Designing a minibinder against a DUF982 domain protein

The site on this DUF982 domain-containing protein, from the Rhizobium/Agrobacterium group, posed a problem of mixed chemistry. Its helices presented hydrophobic side chains among lysines and glutamines, and an adjoining loop offered backbone groups for hydrogen bonding. A binder had to cover the greasy surface without stripping water from polar groups and leaving them unpaired. Every structure and binding outcome here was computed, and none came from an experiment.

Target sequence: MISRYVHERDIPLDSQALGTCQRAFDAILAELSISREHERAENIAAFVIKLYQQGIHDEEKLFQLGITASGNLKS

Starting minibinder, 79 residues: SPEEERMRIIARLMRFVRLFVKITVENKREAGEPVLVDDVTRSAFTKIDAFAEMHNMKEKDVQGVKEKAKDIVKARVAQ

Predicted complex (target, then binder):
């Protein structure tokens, strides 16, 4: 669950916020074929949460920004 | 090659910056909030730093992107 990546210093997220971040995070991992156990998953989750806390609450925009920041370029 | 990988990461960061600035400015305009170049630039720099840490980018490359981000923000806000 993405909530395990929320740091104590982050602004608290309600259940709707966590749900939105969770769905974007899951979609990013699926698109990039990244295992939840991989070290990159933690970095991606933290990045998505920070985007949300800066006011980007749209799941699709979180997804697009997340895959842009995290993705491997297609060769 | 390591140089090709470096250039790919810089290009990806530039794509991210353009998208982030676009979304940030659009959101503020839709909300009726003032769009201030300095505020948007500061937000972009924070995200550039987070990206750079994620990808272990060299500081010189990060500074190059930050300089370009200033121009990207100014251009978007002027629209």
């Amino acid at each position: 669950m993405i909530s395990r990546y929320v740091h104590e210093r982050d602004i608290p997220l309600d259940s709707q916020a966590l749900g939105t971040c969770q769905r974007a995070f899951d979609a990013i991992l699926a698109e990039l074929s990244i295992s939840r156990e991989h070290e990159r998953a933690e970095n991606i989750a933290a990045f998505v949460i920070k985007l949300y806390q800066q006011g980007i609450h749209d799941e699709e925009k979180l997804f697009q920004l997340g895959i842009t920041a995290s993705g491997n370029l297609k060769s | 090659s390591p140089e090709e990988e470096r250039m790919r990461i810089i290009a990806r960061l530039m794509r991210f910056v353009r998208l982030f600035v676009k979304i940030t400015v659009e959101n503020k305009r839709e909300a009726g909030e003032p769009v201030l170049v300095d505020d948007v630039t500061r937000s972009a720099f924070t995200k550039i730093d987070a990206f750079a840490e994620m990808h272990n980018m060299k500081e010189k490359d990060v500074q190059g992107v930050k300089e370009k981000a200033k121009d990207i923000v100014k251009a978007r806000v002027a629209q």

The starting binder used two helices. On the first, Phe16, Leu19, Phe20 and Ile23 surrounded target Leu65, with Arg12 reaching the target loop at one end and Asn27 meeting target Lys61 at the other. On the second, Lys47, Ala50, Phe51, Met54 and His55 covered a strip that included target Gln54, Phe47 and Ala69. All substitutions were made in the binder, and each round was built on and compared with the best design so far.

1. Phenylalanine 16 to leucine and leucine 19 to tyrosine greatly reduced predicted binding. Binder Phe16 had rested against target Phe47, Leu65 and Ala69, and Leu19 against target Gln64 and Leu65. The variant could not be placed reliably on the target. Shrinking one side chain while enlarging its neighbour may have spoiled their shared fit, and the starting design was kept.

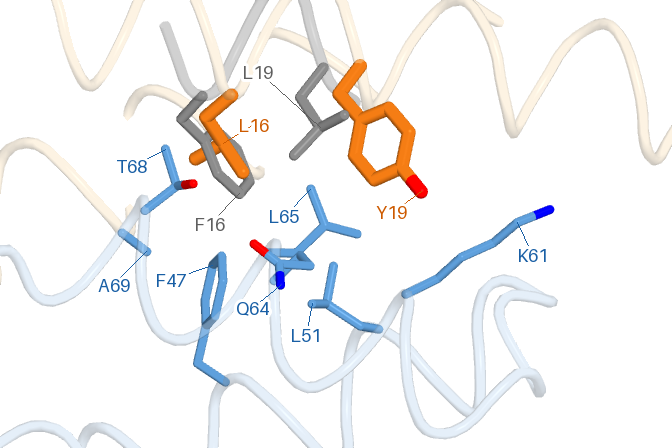
Phenylalanine 16 to leucine and leucine 19 to tyrosine, with old side chains in gray, new ones in orange, and target residues including Phe47, Gln64 and Leu65 in blue. Here and below, any dashes link polar atoms that lie close in one sampled model; a bond that most other predictions lack is treated as absent in the text.

2. Arginine 8 to leucine, arginine 15 to leucine and asparagine 27 to valine were expected to hurt badly. Binder Arg8 had made no consistent contact and Arg15 only grazed target Thr68, but Asn27 had hydrogen bonded to target Lys61. A valine side chain cannot make that bond, and losing two arginines also altered the binder's charge. With no trustworthy model of the complex, these effects could not be separated.

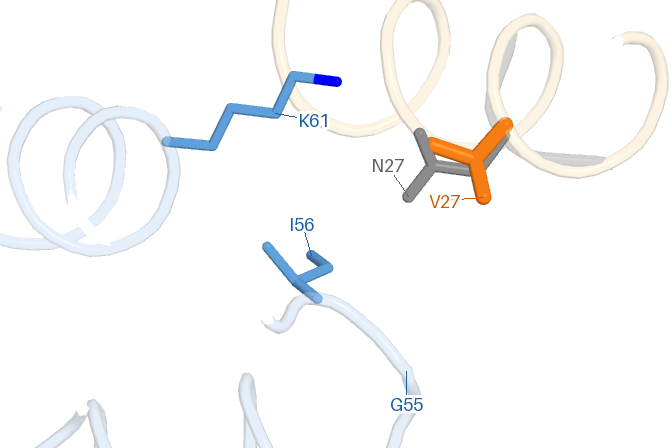
Asparagine 27 to valine beside target Gly55, Ile56 and Lys61, with the variant laid onto the earlier design's pose.

3. With arginine 15 to histidine and phenylalanine 16 to valine, predicted binding fell steeply. The binder's position became uncertain. Of the two original residues, Phe16 had been far more involved in the interface, so a plausible cause was that the short valine could not fill the space between target Phe47, Leu65 and Ala69.

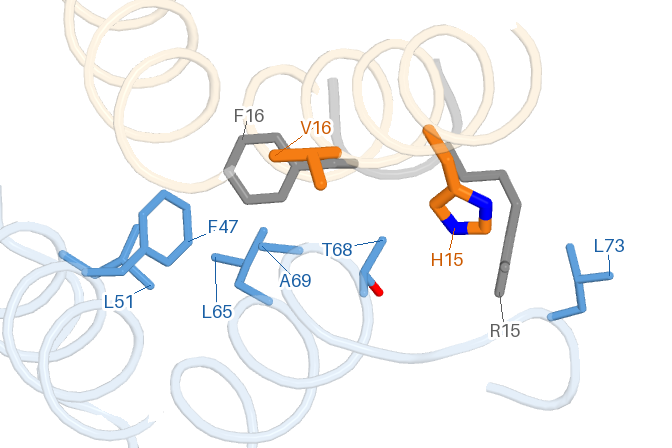
Phenylalanine 16 to valine and arginine 15 to histidine, with target Phe47, Leu65, Thr68 and Ala69.

4. Phenylalanine 16 to tryptophan, isoleucine 23 to valine and alanine 50 to valine reduced predicted binding. Binder Phe16 and Ala50 had both touched target Phe47, while Ile23 lay against target Ile56, Lys61 and Leu65. All three positions stayed hydrophobic, yet no dependable complex emerged, which suggested that size and shape mattered as well as greasiness.

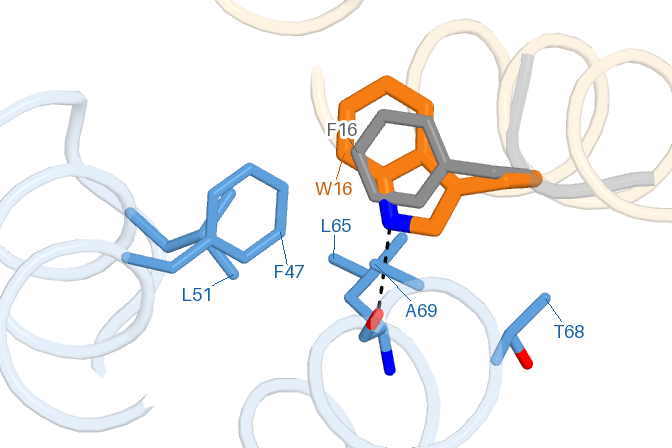
Phenylalanine 16 to tryptophan among target Phe47, Leu51, Leu65 and Ala69.

5. This round combined arginine 12 to serine, phenylalanine 16 to arginine and methionine 54 to arginine, and predicted binding was sharply reduced. Binder Arg12 had hydrogen bonded to the backbone of target Gly71 and Asn72, probably beyond a serine's reach. Binder Phe16 and Met54 had both covered target Phe47, where burying new charges would be costly. These remained inferences, since the variant had no well-defined placement.

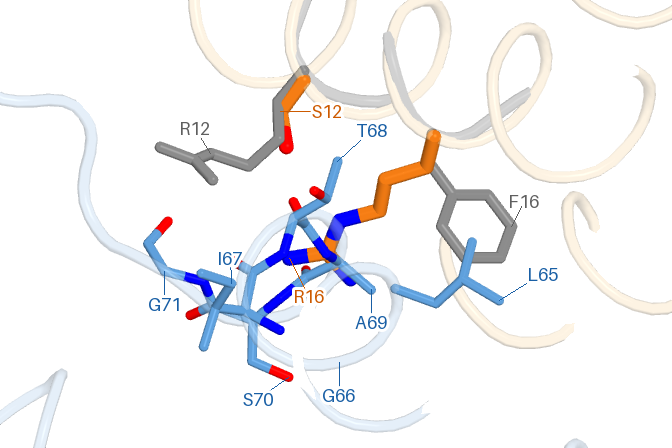
Phenylalanine 16 to arginine and arginine 12 to serine along target Leu65 to Gly71, with the variant laid onto the earlier design's pose.

6. Methionine 7 to glutamine and isoleucine 9 to threonine improved predicted binding. Neither position held a persistent contact with the target before or after, so the contacts did not explain the gain. Polar side chains may simply have suited this part of the first helix better. Both substitutions were carried forward.

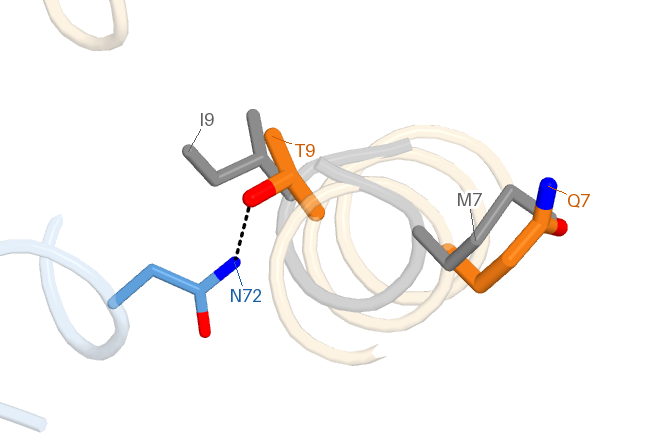
Isoleucine 9 to threonine and methionine 7 to glutamine, shown with target Asn72.

7. Glutamate 5 to asparagine and leucine 19 to tyrosine were expected to hurt severely. Binder Glu5 had merely brushed target Asn72, whereas Leu19 sat against target Gln64 and Leu65. As in round 1, a variant carrying Tyr19 gave no reliable complex. The larger ring may have fitted poorly, although it was never tried alone.

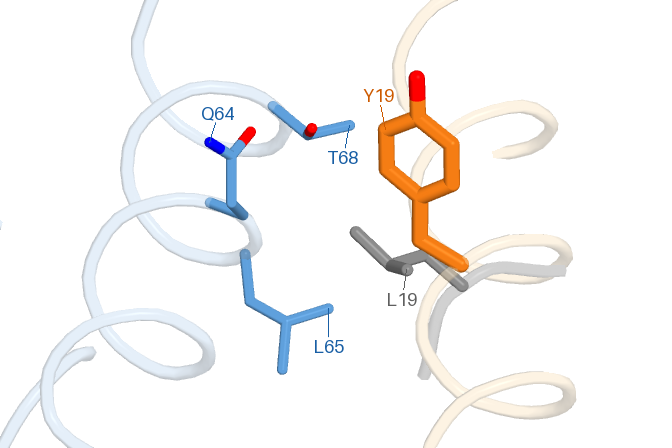
Leucine 19 to tyrosine beside target Gln64, Leu65 and Thr68.

8. After arginine 12 to glutamate, leucine 19 to glutamine and histidine 55 to asparagine, predicted binding was much reduced. In the best design so far, Arg12 hydrogen bonded to target Asn72 and the backbone of target Thr68, while His55 bonded to the backbone of target Ala69 and touched target Leu73. The new contacts were too uncertain to read. A charged glutamate cannot donate hydrogen bonds to backbone carbonyls, however, and glutamine probably made a poorer partner for target Leu65.

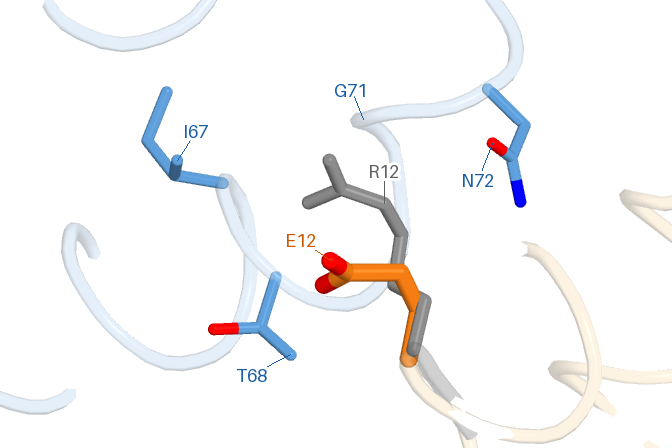
Arginine 12 to glutamate with target Ile67, Thr68, Gly71 and Asn72.

9. Threonine 9 to isoleucine and histidine 55 to tyrosine were expected to hurt. The first undid part of round 6 at a position off the interface. The second replaced the histidine that bonded to target Ala69 with a longer ring, perhaps misplacing the hydrogen bond donor. Either could have contributed, and the bound arrangement was left unresolved.

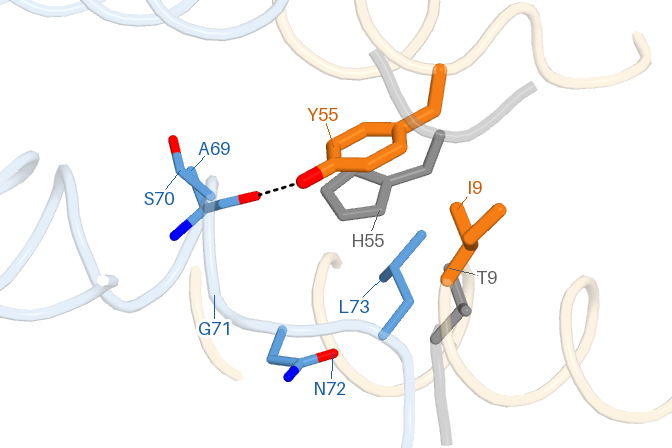
Histidine 55 to tyrosine and threonine 9 to isoleucine, with target Ala69 to Leu73.

10. Phenylalanine 20 to glutamate, isoleucine 23 to alanine and methionine 54 to histidine brought a large reduction in predicted binding. Binder Phe20 and Ile23 had together covered target Ile56 and Leu65, and Met54 had leaned on target Phe47. No credible complex was obtained, but a charge, a truncation and a polar ring all seemed ill suited to this hydrophobic surface.

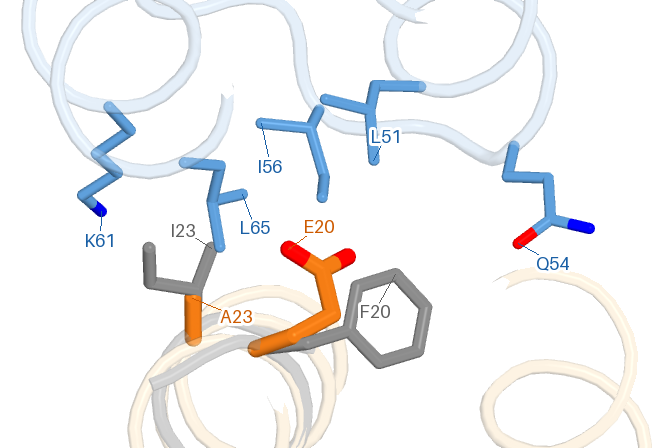
Phenylalanine 20 to glutamate and isoleucine 23 to alanine near target Leu51, Ile56 and Leu65, with the variant laid onto the earlier design's pose.

11. With glutamate 5 to aspartate and arginine 12 to lysine, predicted binding was strongly reduced. Both charges were preserved, yet the binder no longer had a clear position on the target. Since binder Glu5 had been marginal, the likelier loss was arginine's flat guanidinium group, which can donate hydrogen bonds over a wider span than lysine's single amine.

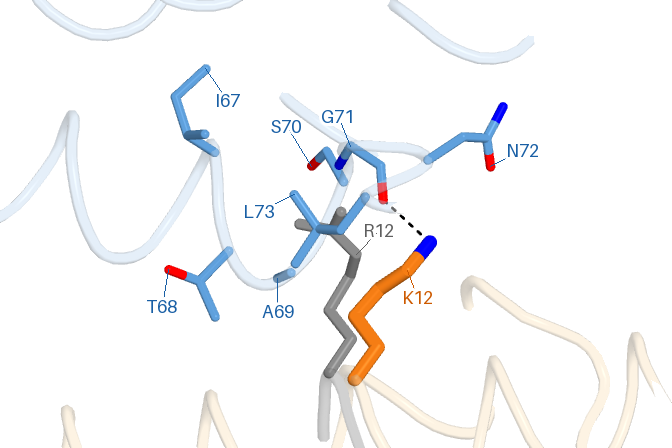
Arginine 12 to lysine beside target Ile67 to Leu73.

12. Arginine 12 to serine and phenylalanine 16 to valine were expected to hurt greatly. Binder Arg12 had engaged target Thr68, Gly71 and Asn72, and Phe16 had met target Phe47, Leu65, Thr68 and Ala69. Shortening both presumably sacrificed hydrogen bonds and packing together, though the resulting model was too doubtful to show it.

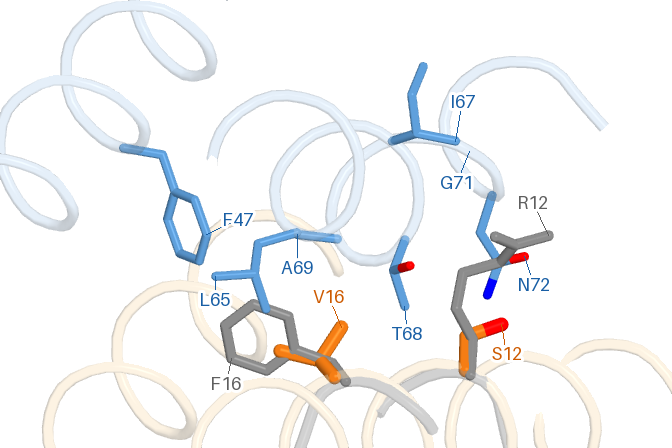
Phenylalanine 16 to valine and arginine 12 to serine near target Phe47, Leu65, Thr68 and Asn72, with the variant laid onto the earlier design's pose.

13. This round paired arginine 8 to isoleucine with arginine 12 to histidine, and predicted binding was reduced. Binder position 8 skimmed target Asn72 both before and after. Binder His12 rested against target Asn72 but lacked the arginine's hydrogen bonds and its packing with target Thr68 and Gly71. A new contact between binder Met54 and target Ala69 apparently did not compensate, and the round 6 design was retained.

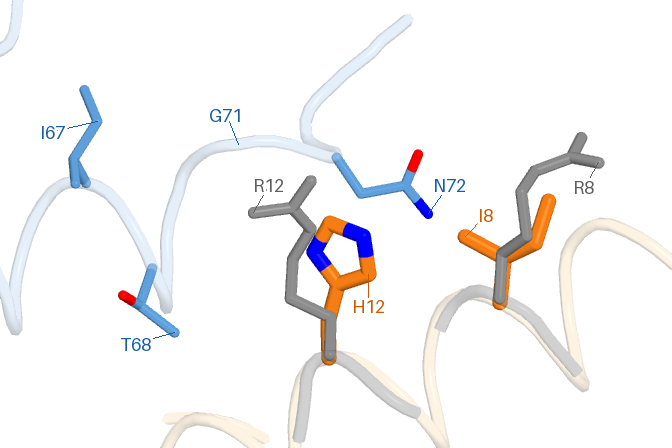
Arginine 12 to histidine and arginine 8 to isoleucine, with target Thr68, Gly71 and Asn72.

14. Arginine 8 to alanine and asparagine 27 to aspartate greatly improved predicted binding. Binder Asn27 had hydrogen bonded to target Lys61 and the backbone of target Gly55. Asp27, similar in size but negatively charged, formed a salt bridge with that lysine, while Ala8 gave up a faint contact with target Asn72. Elsewhere, binder Arg12, Thr46 and Lys47 gained contacts with target Ala69, Gln54 and Ile56, respectively, and binder Phe16, Phe20 and Ile23 each lost some packing. The salt bridge was an appealing explanation, but neither substitution was tested alone. Both were carried forward.

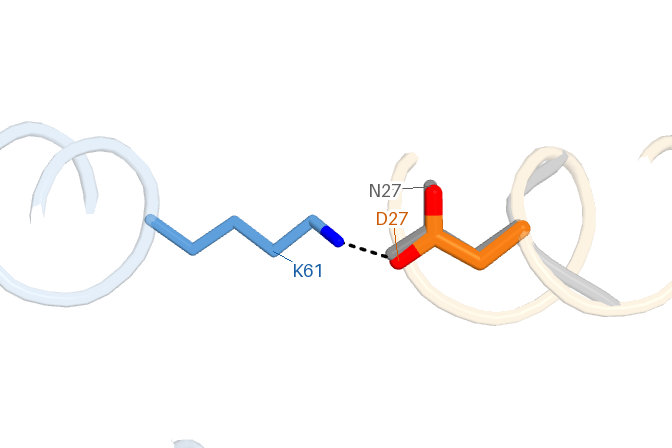
Asparagine 27 to aspartate facing target Lys61, with the old binder laid onto the new pose.

15. Lysine 28 to leucine, glutamate 30 to lysine and threonine 46 to methionine were expected to help. Binder positions 28 and 30 had no lasting target contact in either form. Binder Thr46 had made a backbone hydrogen bond to target Gln54, whereas the longer, flexible Met46 packed against that residue. The gain could have come from this packing or from effects within the binder, and all three entered the best design so far.

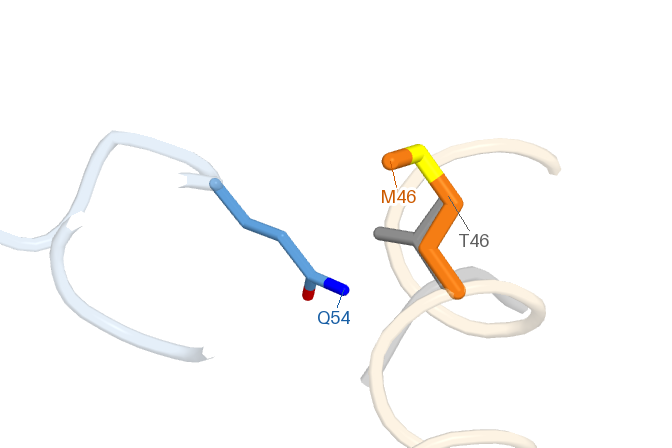
Threonine 46 to methionine beside target Gln54.

16. With aspartate 27 to tryptophan and lysine 47 to leucine, predicted binding dropped sharply. Binder Trp27 lost the salt bridge to target Lys61 and found no stable partner. Binder Leu47 lay against target Phe47, Lys50, Leu51 and Gln54, but lacked the lysine's hydrogen bond to the backbone of target Gln54. A salt bridge from binder Glu53 to target Lys50 also disappeared. The added hydrophobic contact seemingly could not repay these polar losses, and both substitutions were discarded.

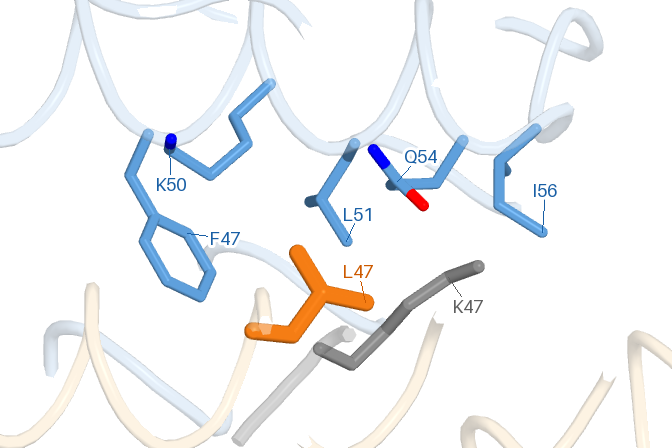
Lysine 47 to leucine among target Phe47, Lys50, Leu51, Gln54 and Ile56.

The best design overall came from round 15, with predicted binding far better than at the start and a confidently modelled interface. It carried Gln7, Ala8, Thr9, Asp27, Leu28, Lys30 and Met46.

Final sequence: SPEEERQATIARLMRFVRLFVKITVEDLRKAGEPVLVDDVTRSAFMKIDAFAEMHNMKEKDVQGVKEKAKDIVKARVAQ

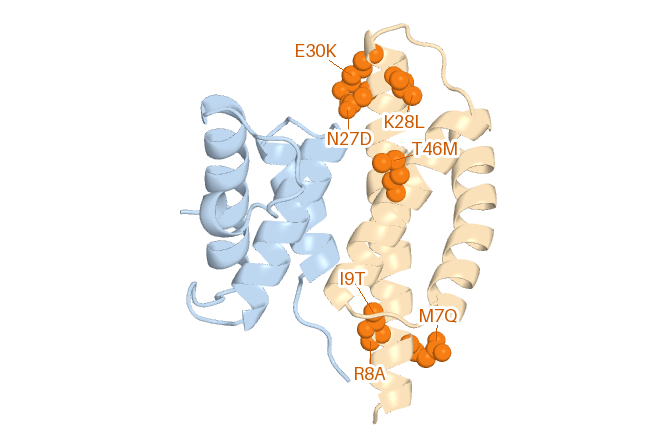
The whole final complex, with the target in pale blue, the binder in pale orange, and side chains that differ from the start as orange spheres.

Because substitutions always came in groups, the preferences of single positions were inferred. At the centre, the predictions favored a closely fitted hydrophobic face: binder Phe16, Leu19, Phe20 and Ile23 around target Leu65, and binder Ala50, Phe51 and Met54 across target Phe47 and Ala69. At the edges, they favored specific polar partners: binder Arg12 for the target backbone at Thr68, Gly71 and Asn72, and binder His55 and Lys47 for the target backbone at Ala69 and Gln54, respectively. Acidic binder residues Asp27 and Glu53 paired with target Lys61 and Lys50, although Glu53, like binder Phe51, was never varied. The predictions argued against resizing or charging the central side chains, replacing binder Arg12 even with lysine, and trading the polar contacts at the edges for hydrophobic bulk.